Target, small ribosomal subunit protein bS6 from Candidatus Saccharibacteria: MEYELTVLIHPDLESDLEKPLTKVRELIKSTGGTIKNEDVWGKKKLAYRIKKEDFAVYVCFEVELPADAPLKISNTLNITDEVLRYLLVKVDEKERKALAAAKKNAGEDSEEE

Starting binder, a 119-residue nanobody (VHH): EVQLVESGGGVVQPGGSLRLSCAASGSIFRIFDSAWYRQAPGKQRELVALIDADGSTKSADSVKGRFTISRVNAKDTVYLQMNSLRPEDTALYYCYMEIIGSRRAHDYWGQGTLVTVSS

The predicted pose of the binder on its target:
Amino acid sequence: MEYELTVLIHPDLESDLEKPLTKVRELIKSTGGTIKNEDVWGKKKLAYRIKKEDFAVYVCFEVELPADAPLKISNTLNITDEVLRYLLVKVDEKERKALAAAKKNAGEDSEEE
Amino acid sequence: EVQLVESGGGVVQPGGSLRLSCAASGSIFRIFDSAWYRQAPGKQRELVALIDADGSTKSADSVKGRFTISRVNAKDTVYLQMNSLRPEDTALYYCYMEIIGSRRAHDYWGQGTLVTVSS
């Protein structure tokens, strides 16, 4: 099953992201998952404070996971200090269709270069 | 361009109910977080309730048990069901969405919908 895993990494680790990212990669693989894509989006100011932090570094993974992997990943990330927050979302066909439409209309997320 | 349009505000008696709606206009990729905030006169904006993309929710202690946030991804819409309304719930209510694109997350805010709880 296809998932998107977005992790919000502690801003103090911005200069050494390989360390927390290696932990996340190994976690995905250890649960039988496959990483299809990994994209570092960078540091962003949060709309609300998470664990006393006003910023986080966003990293998005596209992954294929076996049925028992999502719970295992969630349980481990909940106790991973480097990760302020994560969101593991099964890919929704409706959202995928909306993305395809948006890409045709506007070149979304290129910031209107 | 994405715009958030709130609706459902109004004047209601204490103990009453209102349902706020917030719809994202345009084609969007994925809503990461969506939330309702409120700002009463003379106060700072505060988080009321939040729902993430997997449906997990979080609410302020002051509204627990009375307000329920929900989302319908097919409509790109988030709702706030407000029950047992109190005068202290009077505020301008703002919809917030963090929308995930192909390489960035973007924050969007609605213009606000006014809720007045008074006799």

The site lies on the target's strands (E4, T6, L8, D39, W41, K44, Y58 and R85 through V89), bordered by loop residues A47, Y48 and V91 and helical residues E95, A98, L99 and K103. All structures and binding outcomes here are computed, with no measurements behind them. Numbering runs sequentially along each chain, without an antibody scheme. Changes are always in the binder, and each mutant is built on the running best, initially the starting design, which has no reliably modelled binding position.

## Mutant 1: position 32

The variant with F to H at position 32 behaves as a weaker predicted binder. Histidine puts a smaller, more polar ring in CDR1. Neither version settles on the target, so no contact explains the loss.

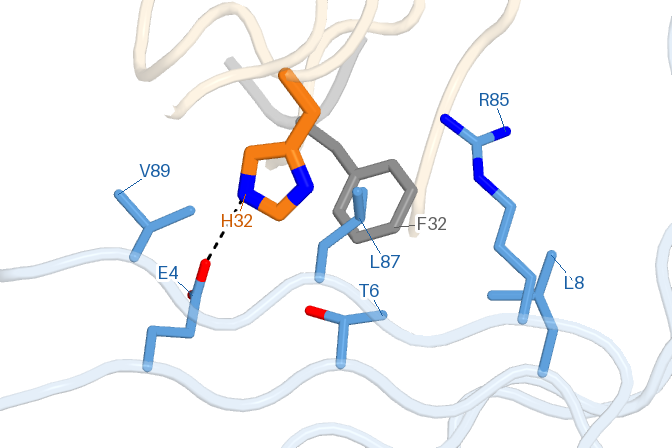
F to H at position 32 near target L8, R85 and L87, with the old side chain gray, the new one orange and target residues blue. Throughout, dashed lines are the polar contacts of just the one model drawn; the text follows the consensus of the predictions, so the two can differ.

## Mutant 2: positions 30 and 104

The sequence containing R to N at position 30 and R to W at position 104 is predicted to bind more loosely. CDR1 and CDR3 each give up a positive charge, but placement remains uncertain and the two effects cannot be separated.

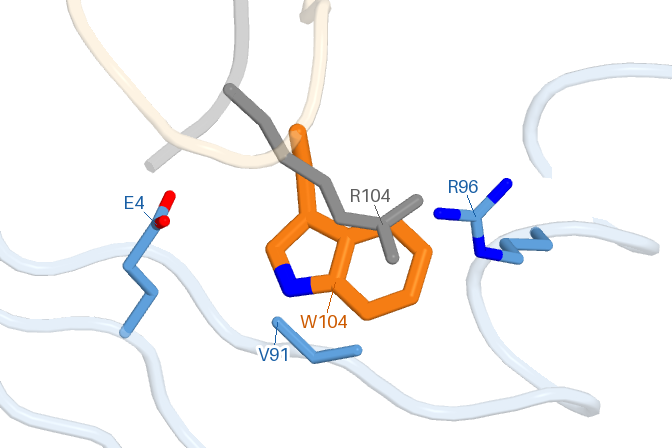
R to W at position 104 with target E4, V91 and R96, the old binder overlaid on the new pose.

## Mutant 3: positions 54 and 104

For D to S at position 54 with R to L at position 104, predicted binding is down. A small polar group replaces an acid in CDR2, and a hydrophobe replaces a base in CDR3. No dependable interface emerges to show why.

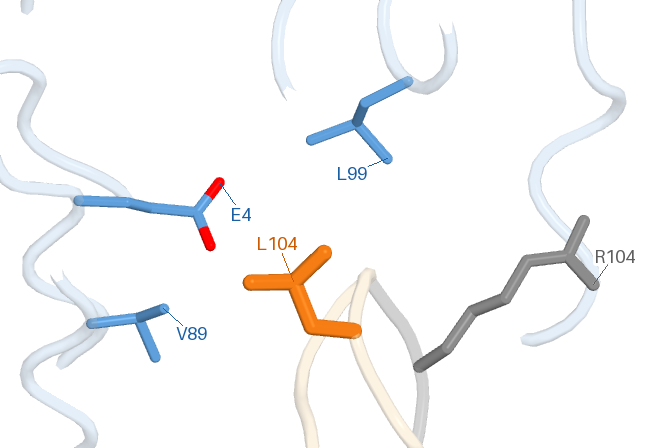
R to L at position 104 with target E4, V89 and L99, the old binder overlaid on the new pose.

## Mutant 4: positions 100 and 103

The computed outcome for I to S at position 100 with R to K at position 103 is a loss against the running best. CDR3 keeps its charge and sheds hydrophobic surface, though the unresolved docking leaves the cause open.

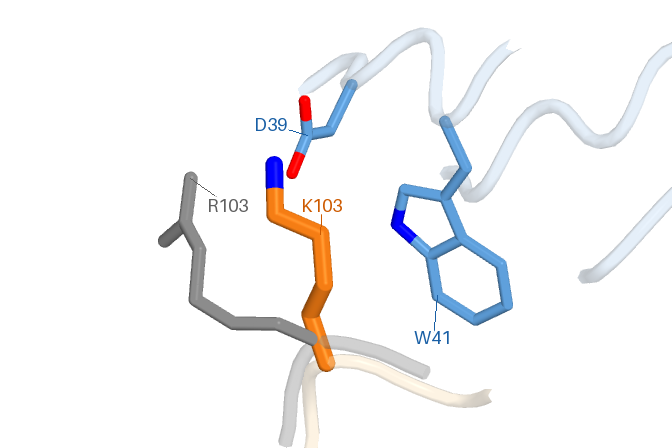
R to K at position 103 with target D39 and W41.

## Mutant 5: position 32

Consider F to S at position 32, which hurts predicted binding. Like histidine, serine makes this position more polar. That hints at a preference for hydrophobic side chains, although there are no trustworthy contacts to confirm it.

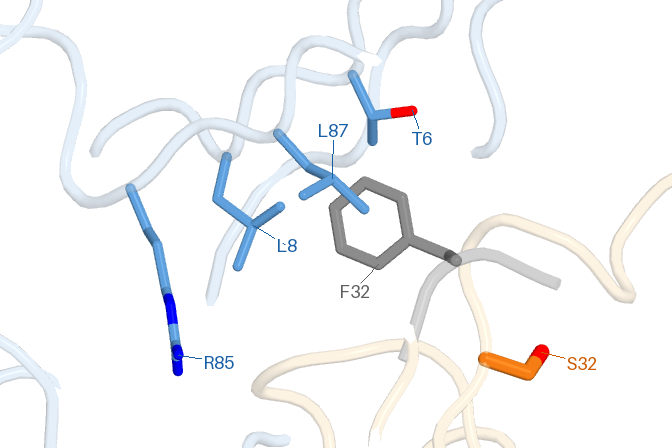
F to S at position 32 with target T6, L8, R85 and L87.

## Mutant 6: positions 33 and 52

Against the target, D to N at position 33 with D to S at position 52 is predicted to perform worse than the running best. Both acids become neutral but stay polar, and the binder still finds no clear position.

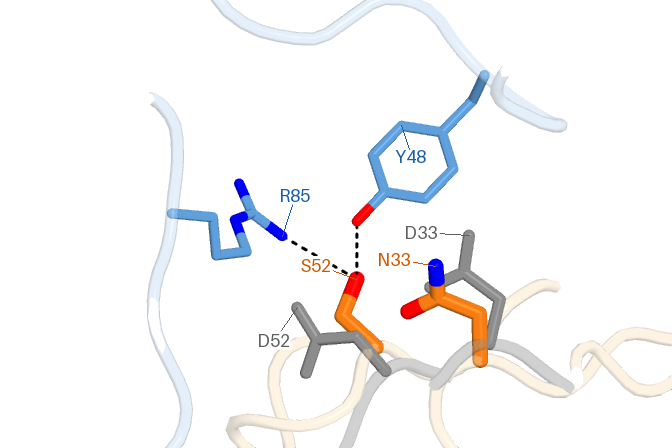
D to N at position 33 and D to S at position 52 with target Y48 and R85, the old binder overlaid on the new pose.

## Mutant 7: positions 54 and 106

The variant with D to G at position 54 and H to Y at position 106 behaves as a poorer binder in the model. Glycine may loosen CDR2 while tyrosine enlarges a CDR3 ring, but the geometry is too uncertain to blame either.

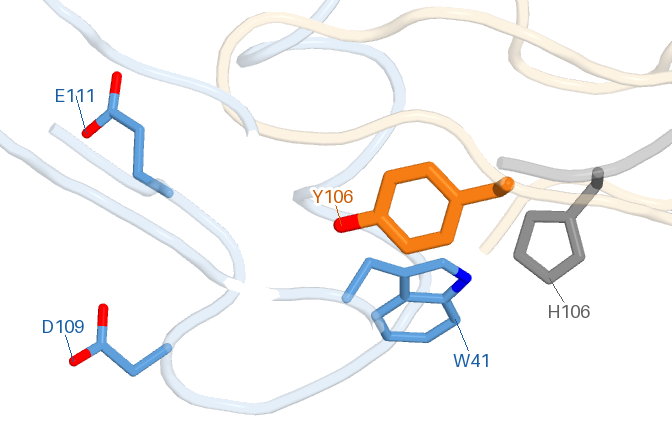
H to Y at position 106 with target W41, D109 and E111.

## Mutant 8: position 53

The sequence containing A to V at position 53 is expected to bind less tightly. Valine adds branched bulk to CDR2, with no reliable contacts to account for the result.

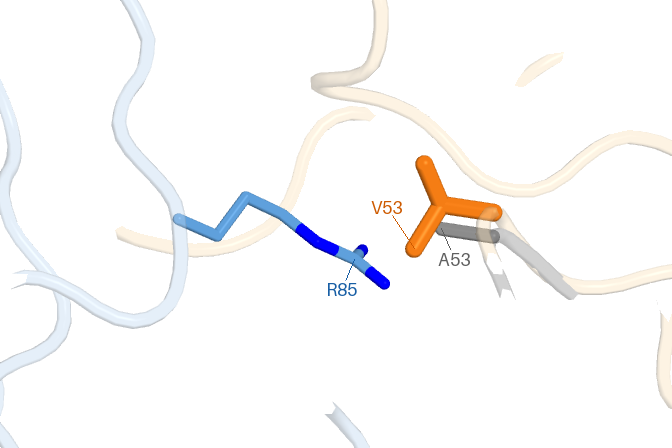
A to V at position 53 with target R85, the old binder overlaid on the new pose.

## Mutant 9: positions 33 and 104

For D to V at position 33 with R to K at position 104, predicted binding is up, and both changes carry forward. The binder now takes a defined position. Its V33 rests against target Y48, while its K104 only grazes target W41.

A nonpolar side chain plausibly suits the tyrosine ring better than aspartate or the asparagine of mutant 6. That makes valine the likelier contributor, though neither change is tested alone.

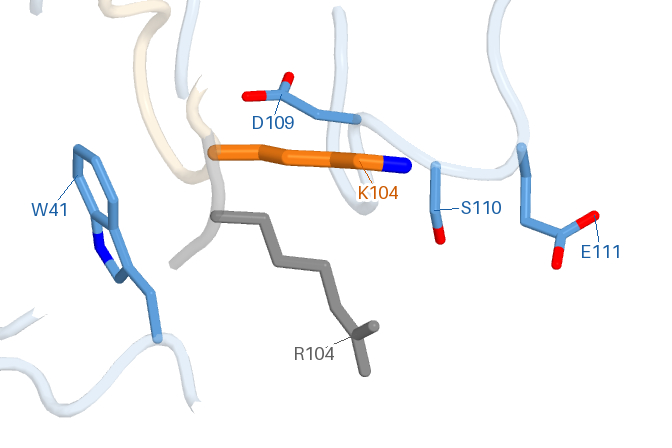
R to K at position 104 with target W41, D109, S110 and E111.

## Mutant 10: positions 32 and 100

The computed outcome for F to L at position 32 with I to L at position 100 is a gain, and this becomes the running best. Binder F32 lay against target L8, R85, Y86 and L87, whereas L32 touches just L8 and R85. Binder I100 met only target W41, and L100 also reaches T6, Y58 and L87. Elsewhere, binder F29 picks up target E95 and binder R30 leaves target V89.

Leucine branches farther from the backbone than isoleucine, which may help position 100 spread over the sheet. Position 32 stays hydrophobic, and the credit cannot be divided.

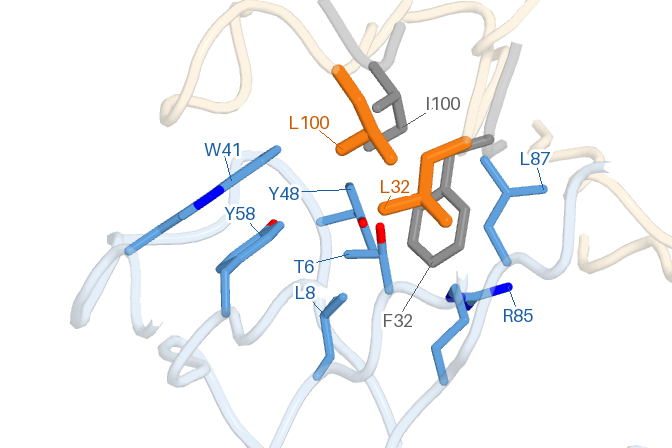
F to L at position 32 and I to L at position 100 with target T6, L8, W41, Y58, R85 and L87.

## Mutant 11: position 54

Consider D to Y at position 54, which helps predicted binding and is kept. Binder D54 had no lasting contact. Y54 lies against target Y86 and L87 and hydrogen-bonds to the backbone of target L88, although binder L100 loses touch with target Y58.

This single change earns the credit. Tyrosine appears to supply a ring for packing and a hydroxyl that reaches the strand, a combination that aspartate, serine and glycine lack.

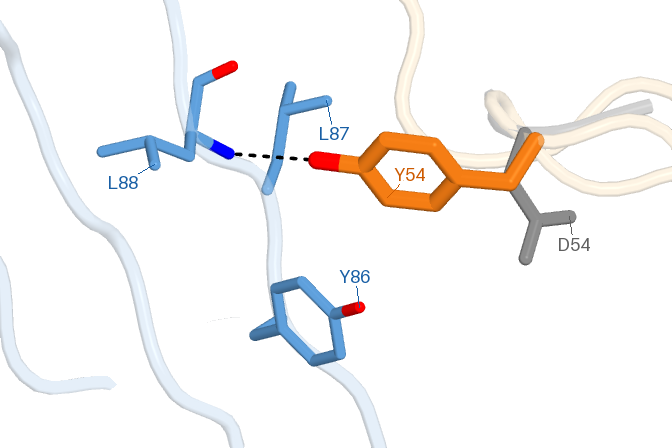
D to Y at position 54 with target Y86, L87 and L88.

## Mutant 12: positions 54 and 96

Y to W at position 54 with Y to L at position 96 is predicted to perform far worse than the running best. Binder Y54 held target Y86 through L88, and binder Y96 covered target A47 and Y48. The mutant no longer docks reliably. Tryptophan is bulkier and lacks the hydroxyl, while leucine gives up a ring, so either could be responsible.

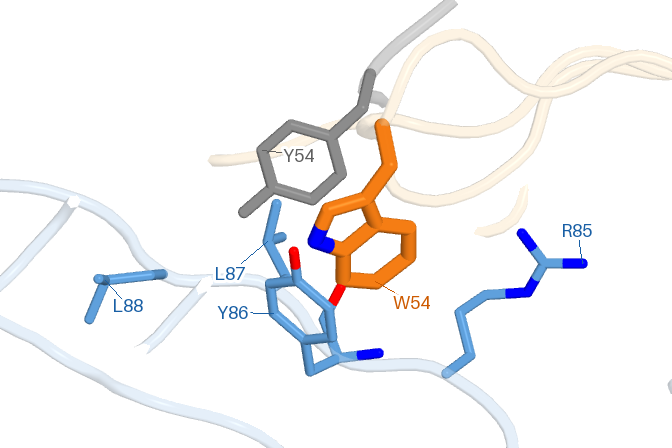
Y to W at position 54 with target R85 through L88, the mutant overlaid on the earlier design's pose.

## Mutant 13: positions 50 and 107

The variant with L to P at position 50 and D to F at position 107 behaves as a severely compromised binder in the model. Binder P50 touches target Y48 as leucine did, but F107 finds no steady partner where D107 formed a salt bridge with target K44.

The salt bridges from binder E98 to target K44 and binder D52 to target R85 also disappear, as does binder Y96's contact with target Y48. New packing of binder R30 on target V89 and binder L47 on target Y48 does not compensate. Leaving K44 without its acidic partners is a plausible cause.

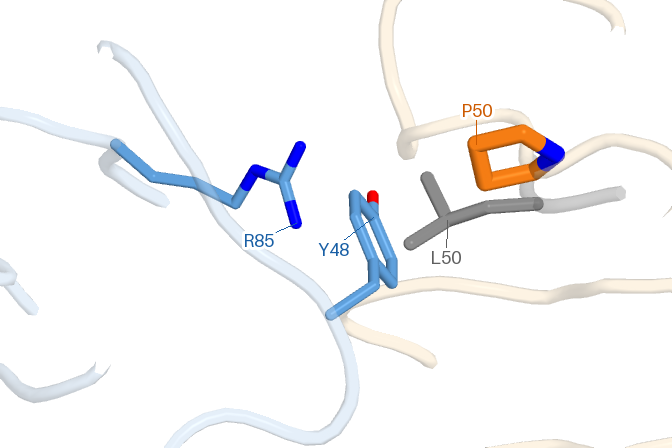
L to P at position 50 with target Y48 and R85.

## Mutant 14: position 105

The sequence containing A to L at position 105 is predicted to bind much more loosely. Binder A105 nestles against target K44 and Y58, and with leucine the defined binding position is lost. The space probably accommodates a methyl group and little more.

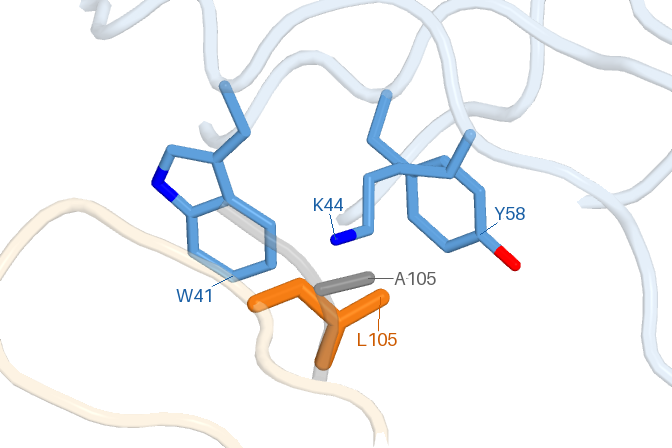
A to L at position 105 with target W41, K44 and Y58.

## Mutant 15: position 98

For E to L at position 98, predicted binding is sharply down. Binder E98 forms a salt bridge with target K44, and both hydrogen-bonds to and packs against target Y48 and Y58. Leucine can make none of those polar bonds, and the mutant has no dependable placement. The carboxylate appears to anchor this patch.

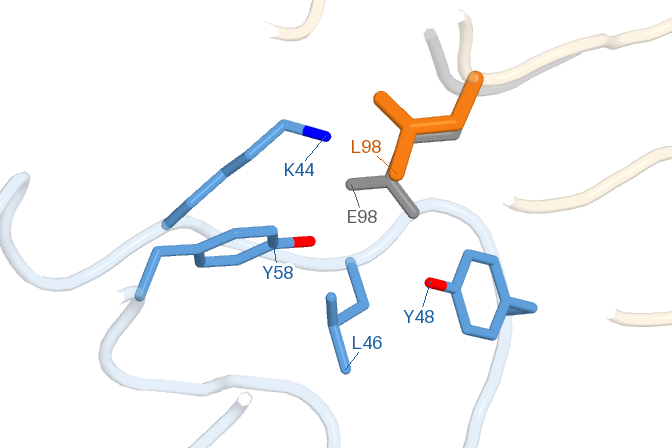
E to L at position 98 with target K44, L46, Y48 and Y58, the mutant overlaid on the earlier design's pose.

## Mutant 16: positions 100 and 108

The computed outcome for L to Y at position 100 with Y to N at position 108 is a large loss. Binder L100 fitted against target T6, W41 and L87, while binder Y108 had no persistent contact. The mutant's placement is unresolved. Crowding at position 100 is a reasonable guess, but losing Y108 could also disturb the binder's own loop.

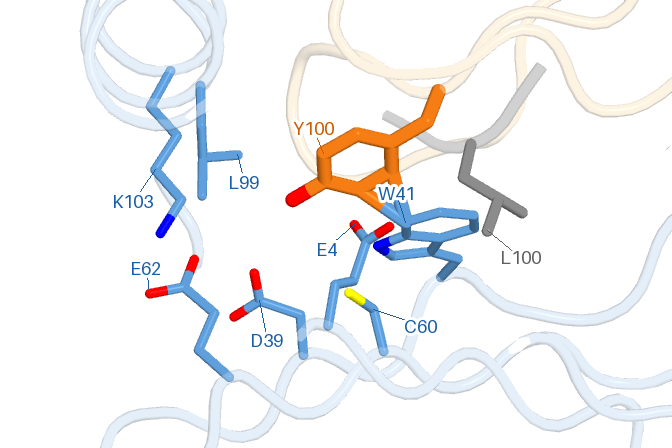
L to Y at position 100 with target E4, D39, W41 and C60.

## Mutant 17: positions 50 and 106

Consider L to P at position 50 with H to Y at position 106, a pair that helps predicted binding and carries forward. Binder P50 keeps leucine's contact with target Y48, and binder L47 joins it. Neither residue at position 106 steadily touches the target. Binder D52 loses its salt bridge to target R85, while target Y48 loses packing from binder Y96 and the hydrogen bond from binder E98.

These contacts do not readily explain the gain. They do show that proline is tolerated, which points to D to F at position 107 as the likely problem in mutant 13.

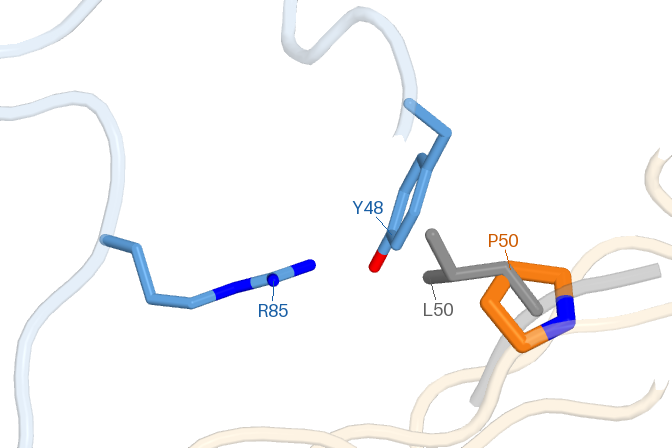
L to P at position 50 with target Y48 and R85.

## Mutant 18: positions 54 and 96

Y to D at position 54 with Y to M at position 96 is predicted to perform worse than the running best. Binder D54 merely brushes target N78 and Y86, giving up tyrosine's packing and backbone hydrogen bond. Binder M96 keeps target A47 and adds Y48, and binder R103 gains target W41. Since this reverses mutant 11, position 54 is the likelier source of the loss.

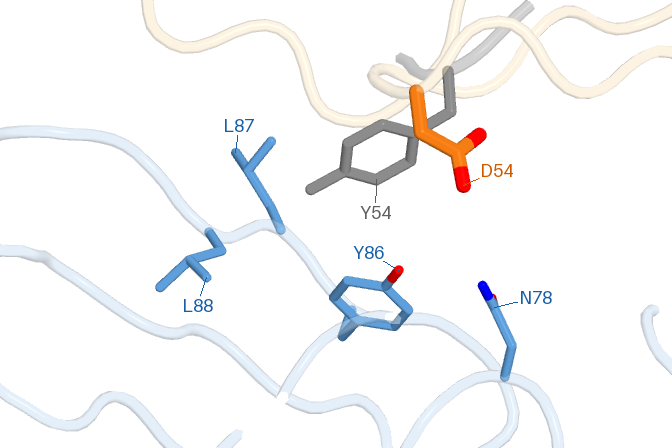
Y to D at position 54 with target N78, Y86, L87 and L88.

## Mutant 19: position 103

The variant with R to V at position 103 behaves as a binder about equivalent to the running best in the model, and is not kept. Binder R103's salt bridge with target D39 gives way to valine packing against target A106, and binder F29 touches target E95. The bridge may be dispensable, or the new packing may offset its loss.

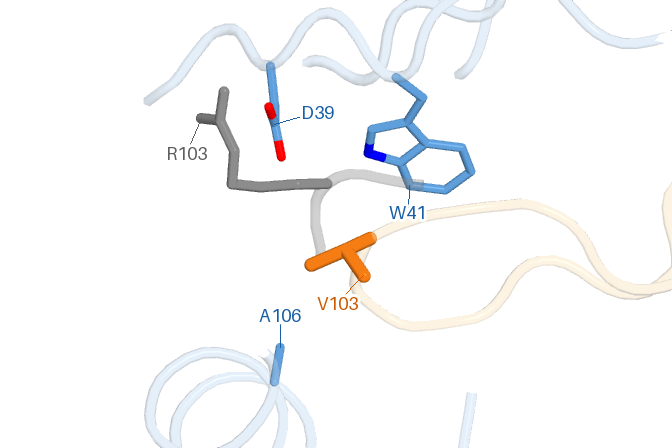
R to V at position 103 with target D39, W41 and A106.

## The design and its target

The best design overall is mutant 17: EVQLVESGGGVVQPGGSLRLSCAASGSIFRILVSAWYRQAPGKQRELVAPIDAYGSTKSADSVKGRFTISRVNAKDTVYLQMNSLRPEDTALYYCYMEILGSRKAYDYWGQGTLVTVSS

It carries L32, V33, P50, Y54, L100, K104 and Y106, has a confidently modelled interface, and is predicted to bind far better than the start.

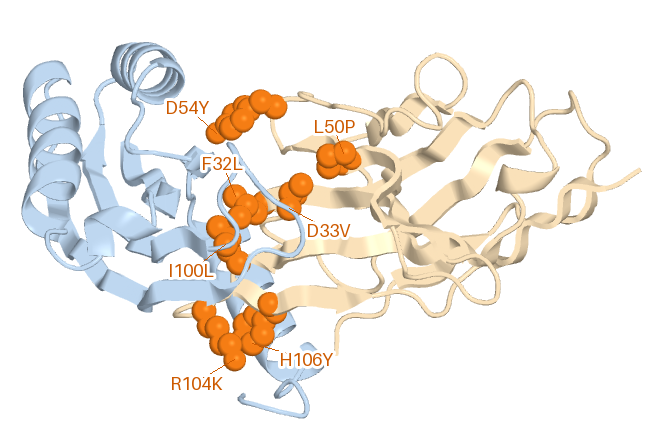
The whole final complex, with the target pale blue, the binder pale orange and side chains that differ from the start as orange spheres.

The predictions favor moderately sized hydrophobes on the sheet: binder L32 against target L8, R85 and L87, and binder L100 against target T6, W41 and L87. Binder V33, L47 and P50 surround target Y48 with nonpolar surface, while binder Y37 and Y96 meet target A47. At position 54 they favor tyrosine, which combines packing with a hydrogen bond to the target's L88 backbone.

Around target K44 and Y58, they favor acids at binder positions 98 and 107 and a small residue at 105. Binder R30 pairs with target E4 and E95, though its contribution is never isolated, and position 103 tolerates losing its charge.

The clearest things to avoid are a hydrophobe at position 98 and extra bulk at 105. Polar residues at 32 are also disfavored, though tested only in the starting design. Evidence from paired changes further cautions against removing the acid at 107, placing a large ring at 100 or replacing the tyrosine at 54.